Target, a histidine kinase from Devosiaceae (possibly a single domain): MKPVTLPHPLYVQARGHLEQAIAVLSREPDAAPLIRLLDEAIDIAIELAHLPPSDITILRLTPSDEVRDKTGQE

Starting antibody Fv, with heavy (HC) and light (LC) chains each numbered sequentially: VH: QVHLQQSGAELMKPGASVKISCKATGYTSTRGIIEWVKQRPGHGLEWLGEININLGIAHYNEKFKGKATFTTDTSSNTAYMQLSSLTSEDSAVYYCSRLLLFYGTDYWGQGTSVTVSS VL: DIVMTQATPSIPVTPGESVSISCRSNKSFLKLLESMSIYWFLQRPGQSPRLLIFRISKRASGVPDRFSGSGSGTAFTLRISRVEAADVGIYFCLQTYRLPLTFGAGTKLELK

Predicted starting complex, target first:
């Protein structure tokens, strides 16, 4: 059995918001194309939540004074 | 990789009901919209409706409202369709599918043949 | 309901010929949504349907480049150049702009 990887928490949270949007929109008959896009976005979020860690962080060995903004690289 | 496995063929009498299952498997969840499609010889493909496995929200083609009823079991990632008050018009192959049409991927069950005879 | 009409139920072909399959809607689509509304499927004998063309003109994975889709407004076309024996089957268009989802009646491609 392969080791179980815990899903990345930001994608888990994002999935919840996308599901809420679908539930709200489901009362609107004209929303079908948007609901379909949101359903596919959830599928992508699930895939991304289970990706193995990126190798890029291994390449950053030098400390930095960077402002914590998008990546948290410090 | 996603796989949709449908329940087996059904030979039914008029007036009966039948319940078809569609189990989704794969490493990534398929807990989204599952489409139900009917195919009779010479009649092409008819959309019966859809249900979101995770949310339980269904939309029915009005033509089949009252004929088809969709349910789900989220814990087993399975969608169900019940056909009621069967007639010969219900004799068909029924497909479940997951259509990820924006990014161009589709998954289909193998089809479930329903035959209604006296 | 949006009605998708495939006027030609069957097209006999000789291998190597090119063929076009037509699909028309009875209603136009909002411009922003048009390219997300039209799809083509192939169903080979004894098999489930399979996506060929998505979003009017994009080929699904594994679909040869001799298949192409085009169209706008209410008229859409699937074109198959250099038809092969493996292309035999029924071709359906599908609209996803509004519920209920509706397929064209299908166009059967068969070898002469």
């Amino acid at each position: 059995m392969k080791p179980v990887t815990l899903p990345h928490p930001l994608y888990v949270q994002a999935r919840g918001h996308l599901e809420q949007a679908i539930a709200v929109l489901s009362r609107e008959p004209d929303a079908a194309p948007l609901i379909r896009l949101l359903d596919e976005a959830i599928d992508i979020a699930i895939e991304l939540a289970h990706l193995p860690p990126s190798d890029i962080t291994i390449l950053r060995l030098t400390p930095s004074d960077e402002v914590r903004d998008k990546t948290g690289q410090e | 990789q996603v796989h949709l496995q449908q329940s087996g063929a059904e030979l039914m009498k008029p007036g009966a009901s039948v319940k078809i299952s569609c189990k989704a498997t794969g490493y990534t969840s398929t807990r989204g919209i599952i489409e139900w499609v009917k195919q009779r010889p010479g009649h092409g493909l008819e959309w019966l409706g859809e249900i979101n496995i995770n949310l339980g929200i269904a939309h029915y083609n009005e033509k089949f409202k009252g004929k088809a009823t969709f349910t789900t079991d989220t814990s087993s990632n399975t969608a169900y369709m019940q056909l009621s008050s069967l007639t010969s018009e219900d004799s068909a192959v029924y497909y479940c599918s997951r259509l990820l049409l924006f990014y161009g991927t589709d998954y289909w069950g193998q089809g479930t043949s329903v035959t209604v005879s006296s | 309901d949006i009605v998708m009409t495939q006027a030609t139920p069957s097209i006999p072909v000789t291998p190597g010929e090119s063929v076009s399959i037509s699909c028309r809607s009875n209603k136009s689509f909002l411009k922003l949504l048009e390219s997300m509304s039209i799809y083509w499927f192939l169903q080979r004998p004894g098999q489930s349907p399979r996506l060929l063309i998505f979003r009017i003109s994009k080929r699904a994975s594994g679909v040869p480049d001799r298949f192409s889709g085009s169209g706008s407004g209410t008229a859409f076309t699937l074109r198959i150049s250099r038809v092969e024996a493996a292309d035999v089957g029924i071709y359906f268009c599908l609209q996803t702009y509004r519920l209920p989802l509706t397929f064209g009646a299908g166009t059967k491609l068969e070898l002469k």

All structures and binding effects described here are computed predictions, not measurements.

## Mutant 1

The starting design is the first template. Its HC Leu99 grazes target Arg36 and Glu40, while HC Leu100 rests against Glu40 and Asp43. Does HC Leu99Arg + Leu100Pro tend to improve or spoil binding?

Prediction: It spoils it badly, leaving no reliable pose. Proline may distort the CDR-H3 backbone, and the new arginine may repel target Arg36. The template stays.

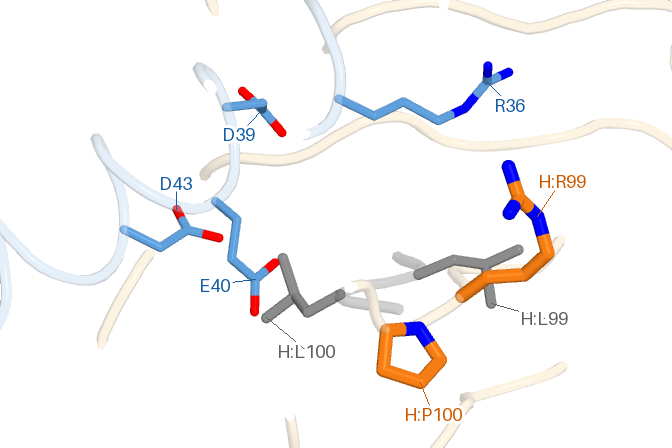
HC Leu99Arg + Leu100Pro near target Arg36, Asp39, Glu40 and Asp43, with old side chains gray, new ones orange and target residues blue. These views use one predicted model apiece and draw its polar contacts as dashes; the text counts only contacts that most of the models share.

## Mutant 2

HC Asn54 hydrogen-bonds to target Glu19. HC Phe102 touches target Leu37 and bonds to Glu40 through its backbone. Would HC Asn54Gln + Phe102Asn hurt the binder's grip?

Prediction: No, binding should hold about steady, and the template stays. HC Gln54 only brushes target Arg15 and Glu19, while HC Asn102 keeps the old contacts and adds a hydrogen bond to Glu40. Loss and gain may cancel.

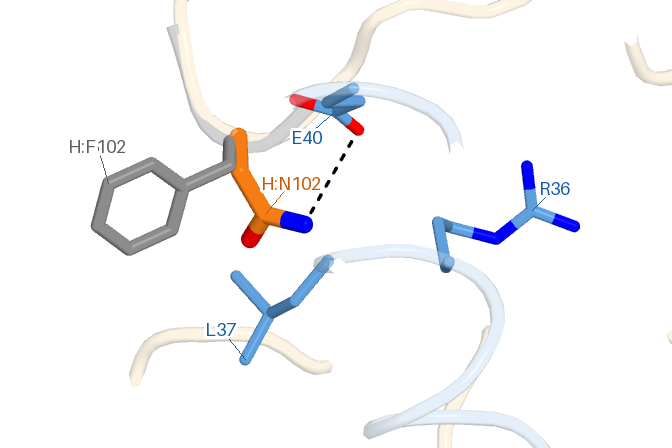
HC Phe102Asn beside target Arg36, Leu37 and Glu40.

## Mutant 3

HC Ser29 skims target Asp43 and Ile46, and HC Phe102 contacts Leu37 and Glu40. Does HC Ser29Glu + Phe102Ile leave binding unchanged?

Prediction: No, binding goes up, and this becomes the template. HC Glu29 forms a salt bridge with target Arg15, hydrogen-bonds to His50 and lies against Ile46. HC Ile102 fits against target Arg36, Leu37 and Glu40, keeping its backbone bond. Charge pairing and broader packing could both contribute.

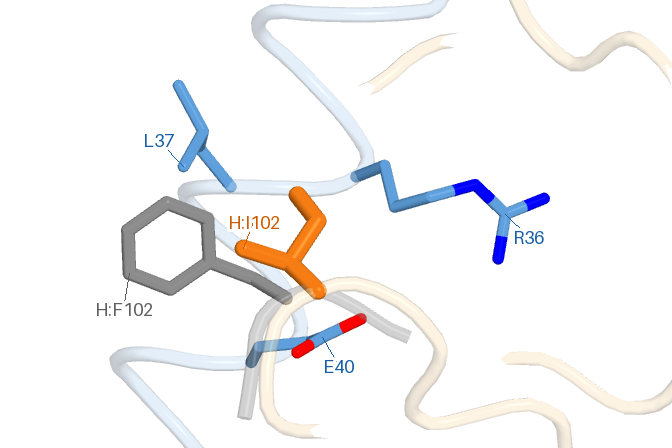
HC Phe102Ile beside target Arg36, Leu37 and Glu40.

## Mutant 4

HC Arg31 now pairs with target Asp43 and Glu47 and touches Ile46. HC Gly32 grazes target Asp39, and HC Arg98 bridges Asp39 and Asp43. Is HC Arg31Glu + Gly32Arg + Arg98Lys likely to help or harm binding?

Prediction: It harms it greatly, and no dependable pose emerges. Glutamate would face an acidic surface, arginine may not fit glycine's space, and lysine may bridge two carboxylates less well.

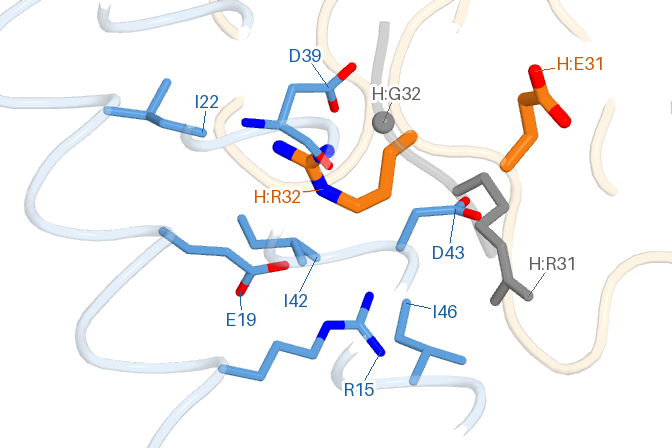
HC Arg31Glu + Gly32Arg laid onto the template's pose, near target Arg15, Glu19, Asp39 and Asp43.

## Mutant 5

HC Arg31 contacts target Asp43, Ile46 and Glu47, and LC Leu33 sits against target Pro33. Would HC Arg31Met + LC Leu33Tyr weaken the grip?

Prediction: Yes, binding should weaken, so the template stays. HC Met31 makes no lasting contact, LC Tyr33 still meets target Pro33, and HC Tyr27 gains contacts with Asp43 and Ile46. The contacts do not establish which substitution is costly.

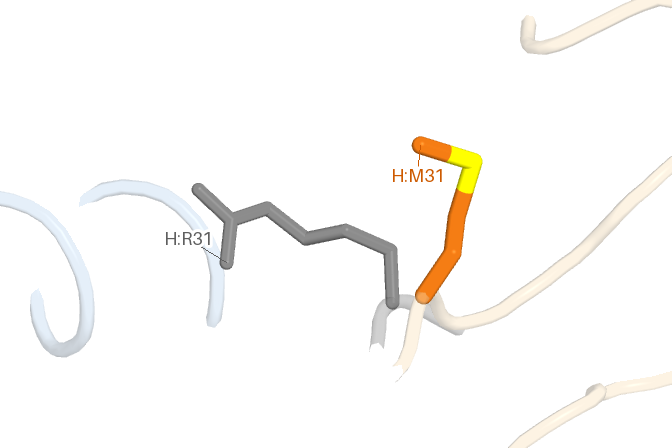
HC Arg31Met, with the template laid onto the new pose and no target residue close enough to draw.

## Mutant 6

HC Tyr27 lightly touches target Asp43, and HC Leu100 lies against Glu40 and Asp43. Is binding the same after HC Tyr27Glu + Leu100Phe?

Prediction: No, it goes down. HC Glu27 has no stable contact, and HC Phe100 keeps leucine's partners, but HC Thr28 and Glu29 lose target His50. Added negative charge or the larger ring may displace CDR-H1.

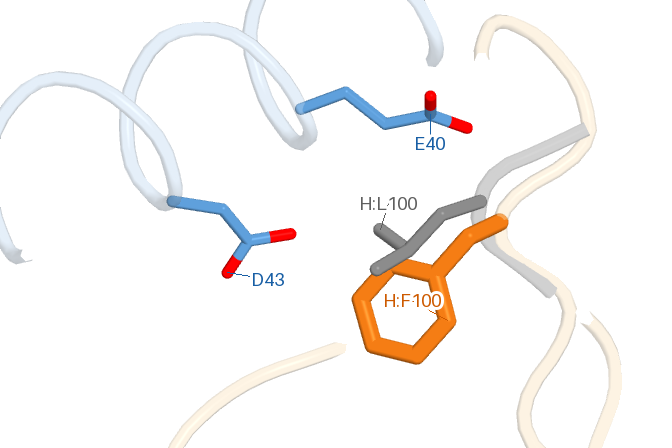
HC Leu100Phe beside target Glu40 and Asp43.

## Mutant 7

HC Leu100 covers target Glu40 and Asp43, while LC Thr96 brushes Pro33 and Arg36. Does HC Leu100Val + LC Thr96Asn improve or spoil binding?

Prediction: It spoils it severely, with no credible pose. Shorter valine may fill the space poorly, though the more polar asparagine could also be responsible.

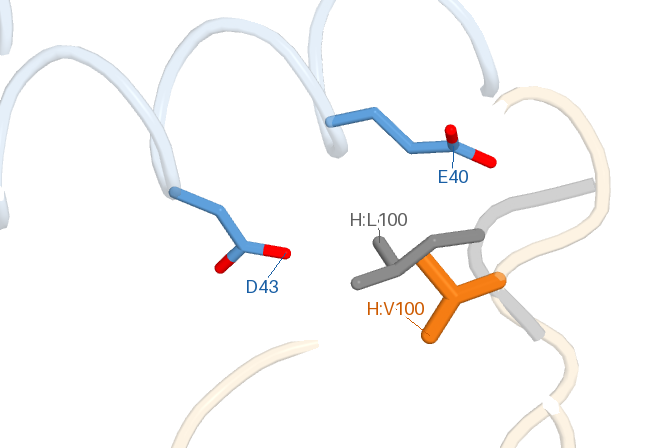
HC Leu100Val near target Glu40 and Asp43.

## Mutant 8

HC Ile33 leans on target Asp39, and LC Arg98 forms a salt bridge with target Asp30. Would HC Ile33Asp + LC Arg98Tyr hurt the grip?

Prediction: Yes, it would weaken sharply, and the model cannot place the binder reliably. Aspartate probably repels target Asp39, while tyrosine cannot replace the charge pairing with Asp30.

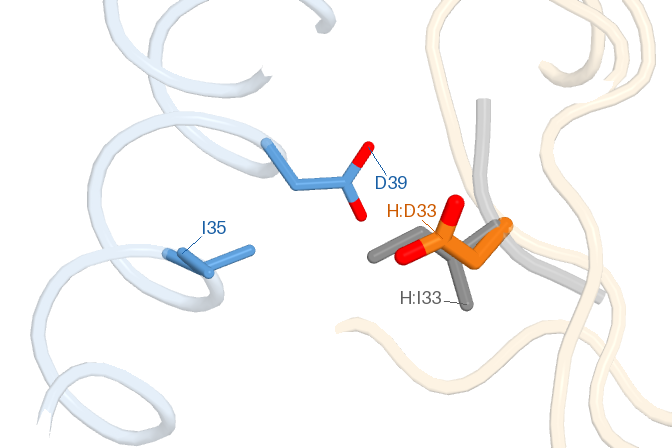
HC Ile33Asp laid onto the template's pose, near target Ile35 and Asp39.

## Mutant 9

HC Glu29 engages target Arg15, Ile46 and His50, and HC Arg98 pairs with Asp39 and Asp43. Does HC Glu29Asp + Arg98Tyr leave binding unchanged?

Prediction: No, it falls steeply, without a trustworthy pose. Aspartate may be too short to reach glutamate's partners, and tyrosine removes a positive charge from between two target acids.

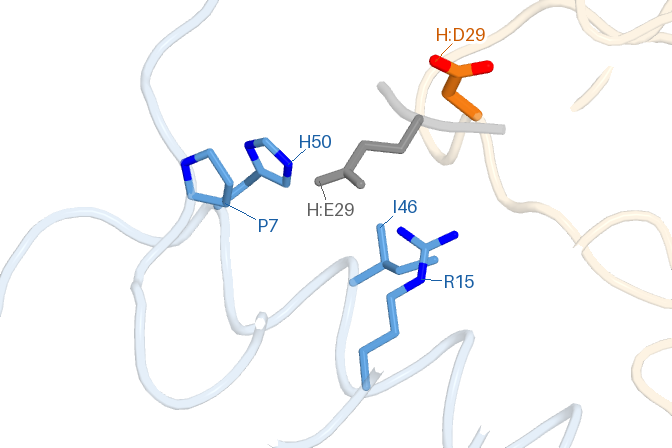
HC Glu29Asp laid onto the template's pose, near target Pro7, Arg15, Ile46 and His50.

## Mutant 10

HC Tyr27 grazes target Asp43, the HC Leu99 backbone bonds to Arg36, and HC Ile102 contacts Arg36, Leu37 and Glu40. Which way does HC Tyr27Arg + Leu99Glu + Ile102Lys move binding?

Prediction: Far downward. The pose shifts, and HC Arg27 and Glu99 find no steady partners. HC Lys102 pairs with target Asp39 and Asp43, but HC Glu29 loses its bonds to Arg15 and His50. The new salt bridges apparently cannot compensate for the disrupted fit.

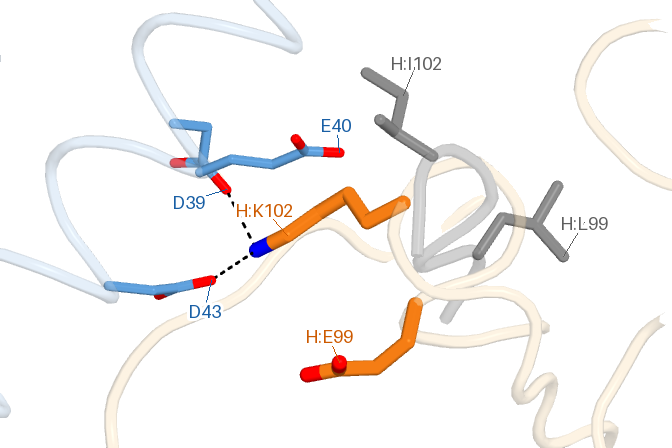
HC Leu99Glu + Ile102Lys near target Asp39, Glu40 and Asp43, with the template laid onto the new pose.

## Mutant 11

HC Thr28 touches target His50, and LC Leu33 touches target Pro33. Would HC Thr28His + LC Leu33Tyr loosen the grip?

Prediction: Yes, binding should weaken. HC His28 meets target Ile46 and His50, and LC Tyr33 retains Pro33, but HC Glu29 loses its hydrogen bond to His50. Histidine may crowd its neighbor. The tyrosine, shared with mutant 5, is also a suspect.

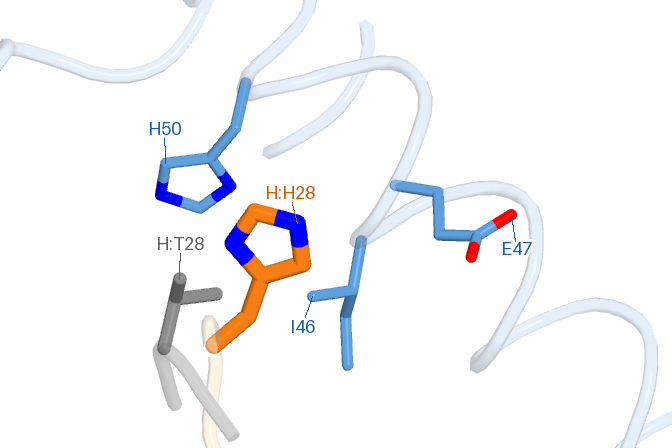
HC Thr28His near target Ile46, Glu47 and His50, with the template laid onto the new pose.

## Mutant 12

HC Ile53 has no steady contact. HC Leu101 and Tyr103 bond to target Glu40 through their backbones, and the tyrosine also lies against Glu40 and Ile44 and hydrogen-bonds to Asp43. Does binding stay the same with HC Ile53Leu + Leu101Ile + Tyr103Leu?

Prediction: No, it rises, giving a new template. HC Leu53 remains out of contact, both backbone bonds persist, and HC Leu103 keeps the packing without the bond to target Asp43. HC Arg31 gains a salt bridge with target Glu19. Aliphatic side chains may seat CDR-H3 better, although no substitution is isolated.

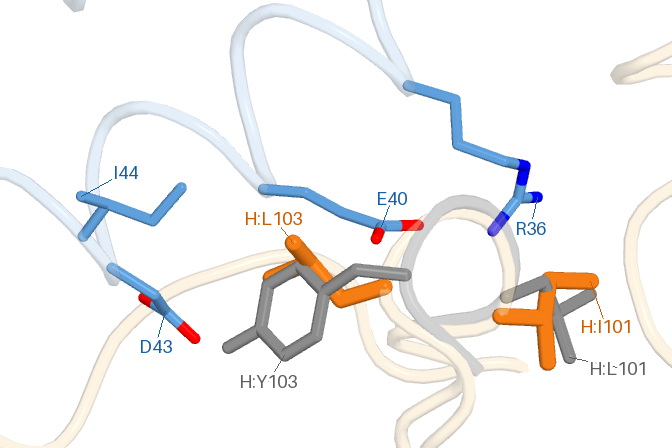
HC Leu101Ile + Tyr103Leu near target Arg36, Glu40, Asp43 and Ile44.

## Mutant 13

LC Thr96 skims target Pro33 and Arg36, and LC Leu99 rests on Ala32. Does LC Thr96Ile + Leu99Thr tend to strengthen or spoil binding?

Prediction: It spoils it considerably. LC Ile96 adds no firm contact, and LC Thr99 merely grazes target Pro29 and Ala32. HC Leu99 and Ile102 lose target Arg36. Reduced hydrophobic cover of Ala32, or extra bulk near Arg36, could explain the drop.

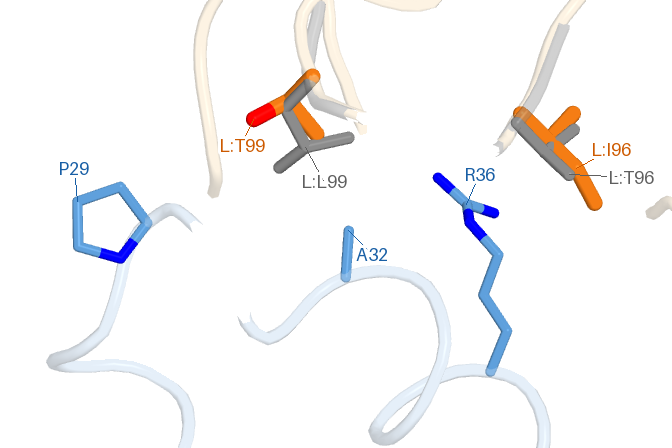
LC Thr96Ile + Leu99Thr near target Pro29, Ala32 and Arg36, with the template laid onto the new pose.

## Mutant 14

HC Glu35 forms a salt bridge with target Arg36, and HC Leu100 touches Glu40. Would HC Glu35Ala + Leu100Phe hurt the grip?

Prediction: Yes, it would weaken greatly. HC Ala35 loses contact, while HC Phe100 lies against target Glu40 and Asp43. The missing salt bridge is a likely cause, though phenylalanine also appears in the weaker mutant 6.

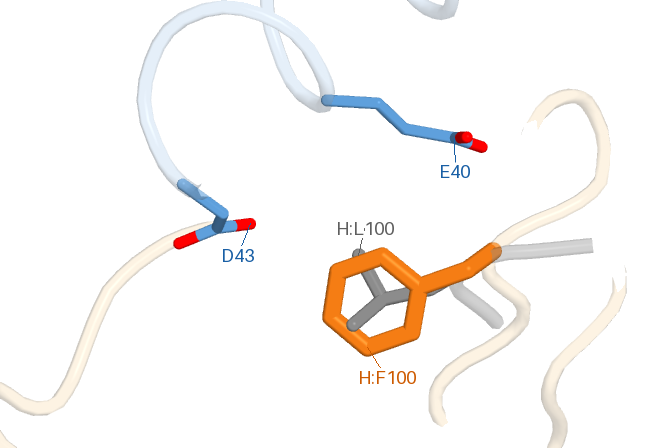
HC Leu100Phe beside target Glu40 and Asp43.

## Mutant 15

HC Arg31 now pairs with target Glu19, Asp39 and Asp43 and touches Ile42 and Ile46, while lying near the like-charged Arg15. LC Lys58 has no lasting contact. Does HC Arg31Val + LC Lys58Glu leave binding unchanged?

Prediction: No, binding goes up, and this becomes the template. Neither new residue holds a contact, but HC Ile33 regains a backbone bond to target Asp39, HC Leu55 meets Glu19 and HC Leu100 meets Asp43. Removing arginine may ease repulsion and let neighbors settle. That alone cannot guarantee a gain, since mutant 5 also removes it, and the LC substitution may contribute.

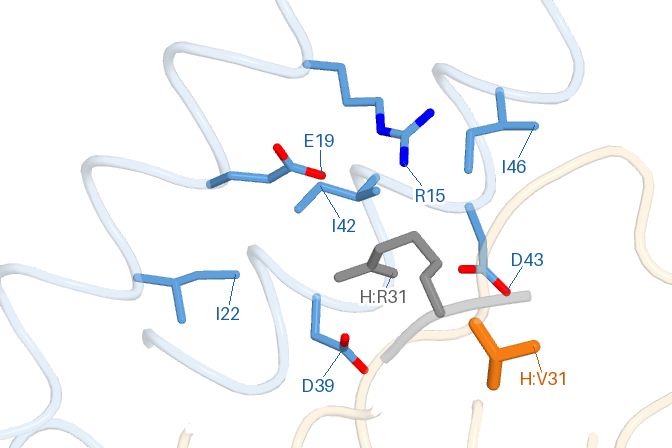
HC Arg31Val near target Arg15, Glu19, Asp39, Ile42, Asp43 and Ile46.

## Mutant 16

HC Glu29 engages target Arg15, Ile46 and His50, while HC Ile102 contacts Arg36, Leu37 and Glu40. Does restoring the starting residues, HC Glu29Ser + Ile102Phe, help or harm binding?

Prediction: It harms it. HC Ser29 keeps target Ile46 but offers Arg15 only a hydrogen bond and loses His50. HC Phe102 no longer packs against target Arg36 or Glu40. This mirrors mutant 3, supporting the pair without separating its members.

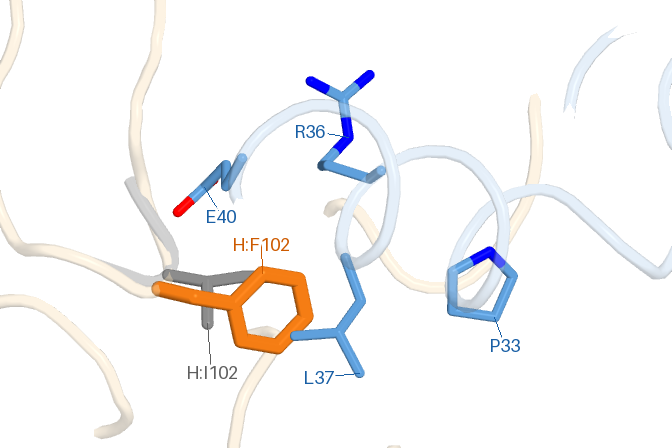
HC Ile102Phe near target Pro33, Arg36, Leu37 and Glu40.

## Mutant 17

HC Thr30 hydrogen-bonds to target Arg15. The HC Leu99 backbone bonds to target Arg36, which LC Thr96 also touches. Would HC Thr30Glu + Leu99Trp + LC Thr96Leu weaken the grip?

Prediction: Yes, substantially. HC Glu30 gains a salt bridge with target Arg15, and LC Leu96 still touches Arg36. However, HC Trp99 loses the backbone bond, and HC Ile102 loses Arg36 too. The larger side chains may crowd this arginine's site.

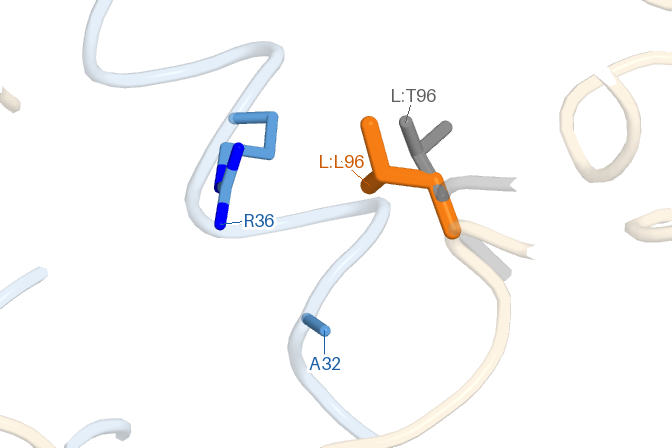
LC Thr96Leu near target Ala32 and Arg36.

## Mutant 18

HC Arg98 bridges target Asp39 and Asp43, the HC Leu99 backbone bonds to Arg36, and LC Leu99 covers Ala32. Is binding unaffected by HC Arg98His + Leu99Gln + LC Leu99Thr?

Prediction: No, it drops sharply, leaving no convincing pose. Shorter, mostly neutral histidine probably cannot sustain both salt bridges, and two hydrophobic leucines are lost as well.

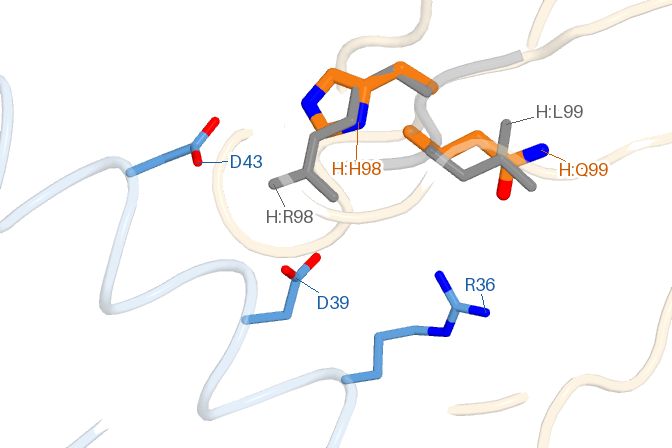
HC Arg98His + Leu99Gln laid onto the template's pose, near target Arg36, Asp39 and Asp43.

## What the predictions favor

Mutant 15 is the best overall, with a confidently modelled interface and far better predicted binding than the start. It carries HC Ser29Glu + Arg31Val + Ile53Leu + Leu101Ile + Phe102Ile + Tyr103Leu + LC Lys58Glu.

Final sequence: VH: QVHLQQSGAELMKPGASVKISCKATGYTETVGIIEWVKQRPGHGLEWLGEINLNLGIAHYNEKFKGKATFTTDTSSNTAYMQLSSLTSEDSAVYYCSRLLIILGTDYWGQGTSVTVSS VL: DIVMTQATPSIPVTPGESVSISCRSNKSFLKLLESMSIYWFLQRPGQSPRLLIFRISERASGVPDRFSGSGSGTAFTLRISRVEAADVGIYFCLQTYRLPLTFGAGTKLELK

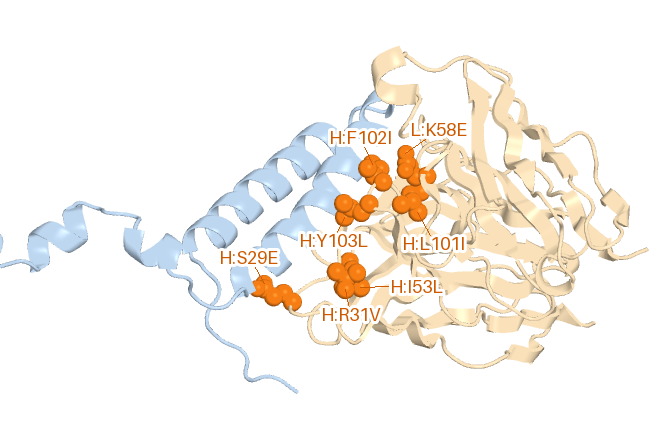
The whole final complex, with the target pale blue, the binder pale orange and side chains that differ from the start as orange spheres.

The predictions favor matched charges along the target's helices: HC Glu29 for target Arg15, HC Glu35 and Glu50 for Arg36, HC Arg98 for Asp39 and Asp43, and LC Arg98 for Asp30. They also favor aliphatic side chains at HC 99–103, where the backbone bonds to target Arg36 and Glu40 and side chains cover Leu37 and Ile44. Hydrophobic HC Ile33, Leu55 and Ile57 meet target Asp39, Ile22 and Ala23, respectively, while LC Leu33 and Leu99 cover Pro33 and Ala32.

Because every mutant combines substitutions, the warnings for single positions are inferences. The predictions disfavor replacing HC Arg98, Leu99, Leu100 or LC Thr96, placing acids at HC 31 or 33, and putting tyrosine at LC 33. Extra salt bridges appear worthwhile only when the surrounding fit survives.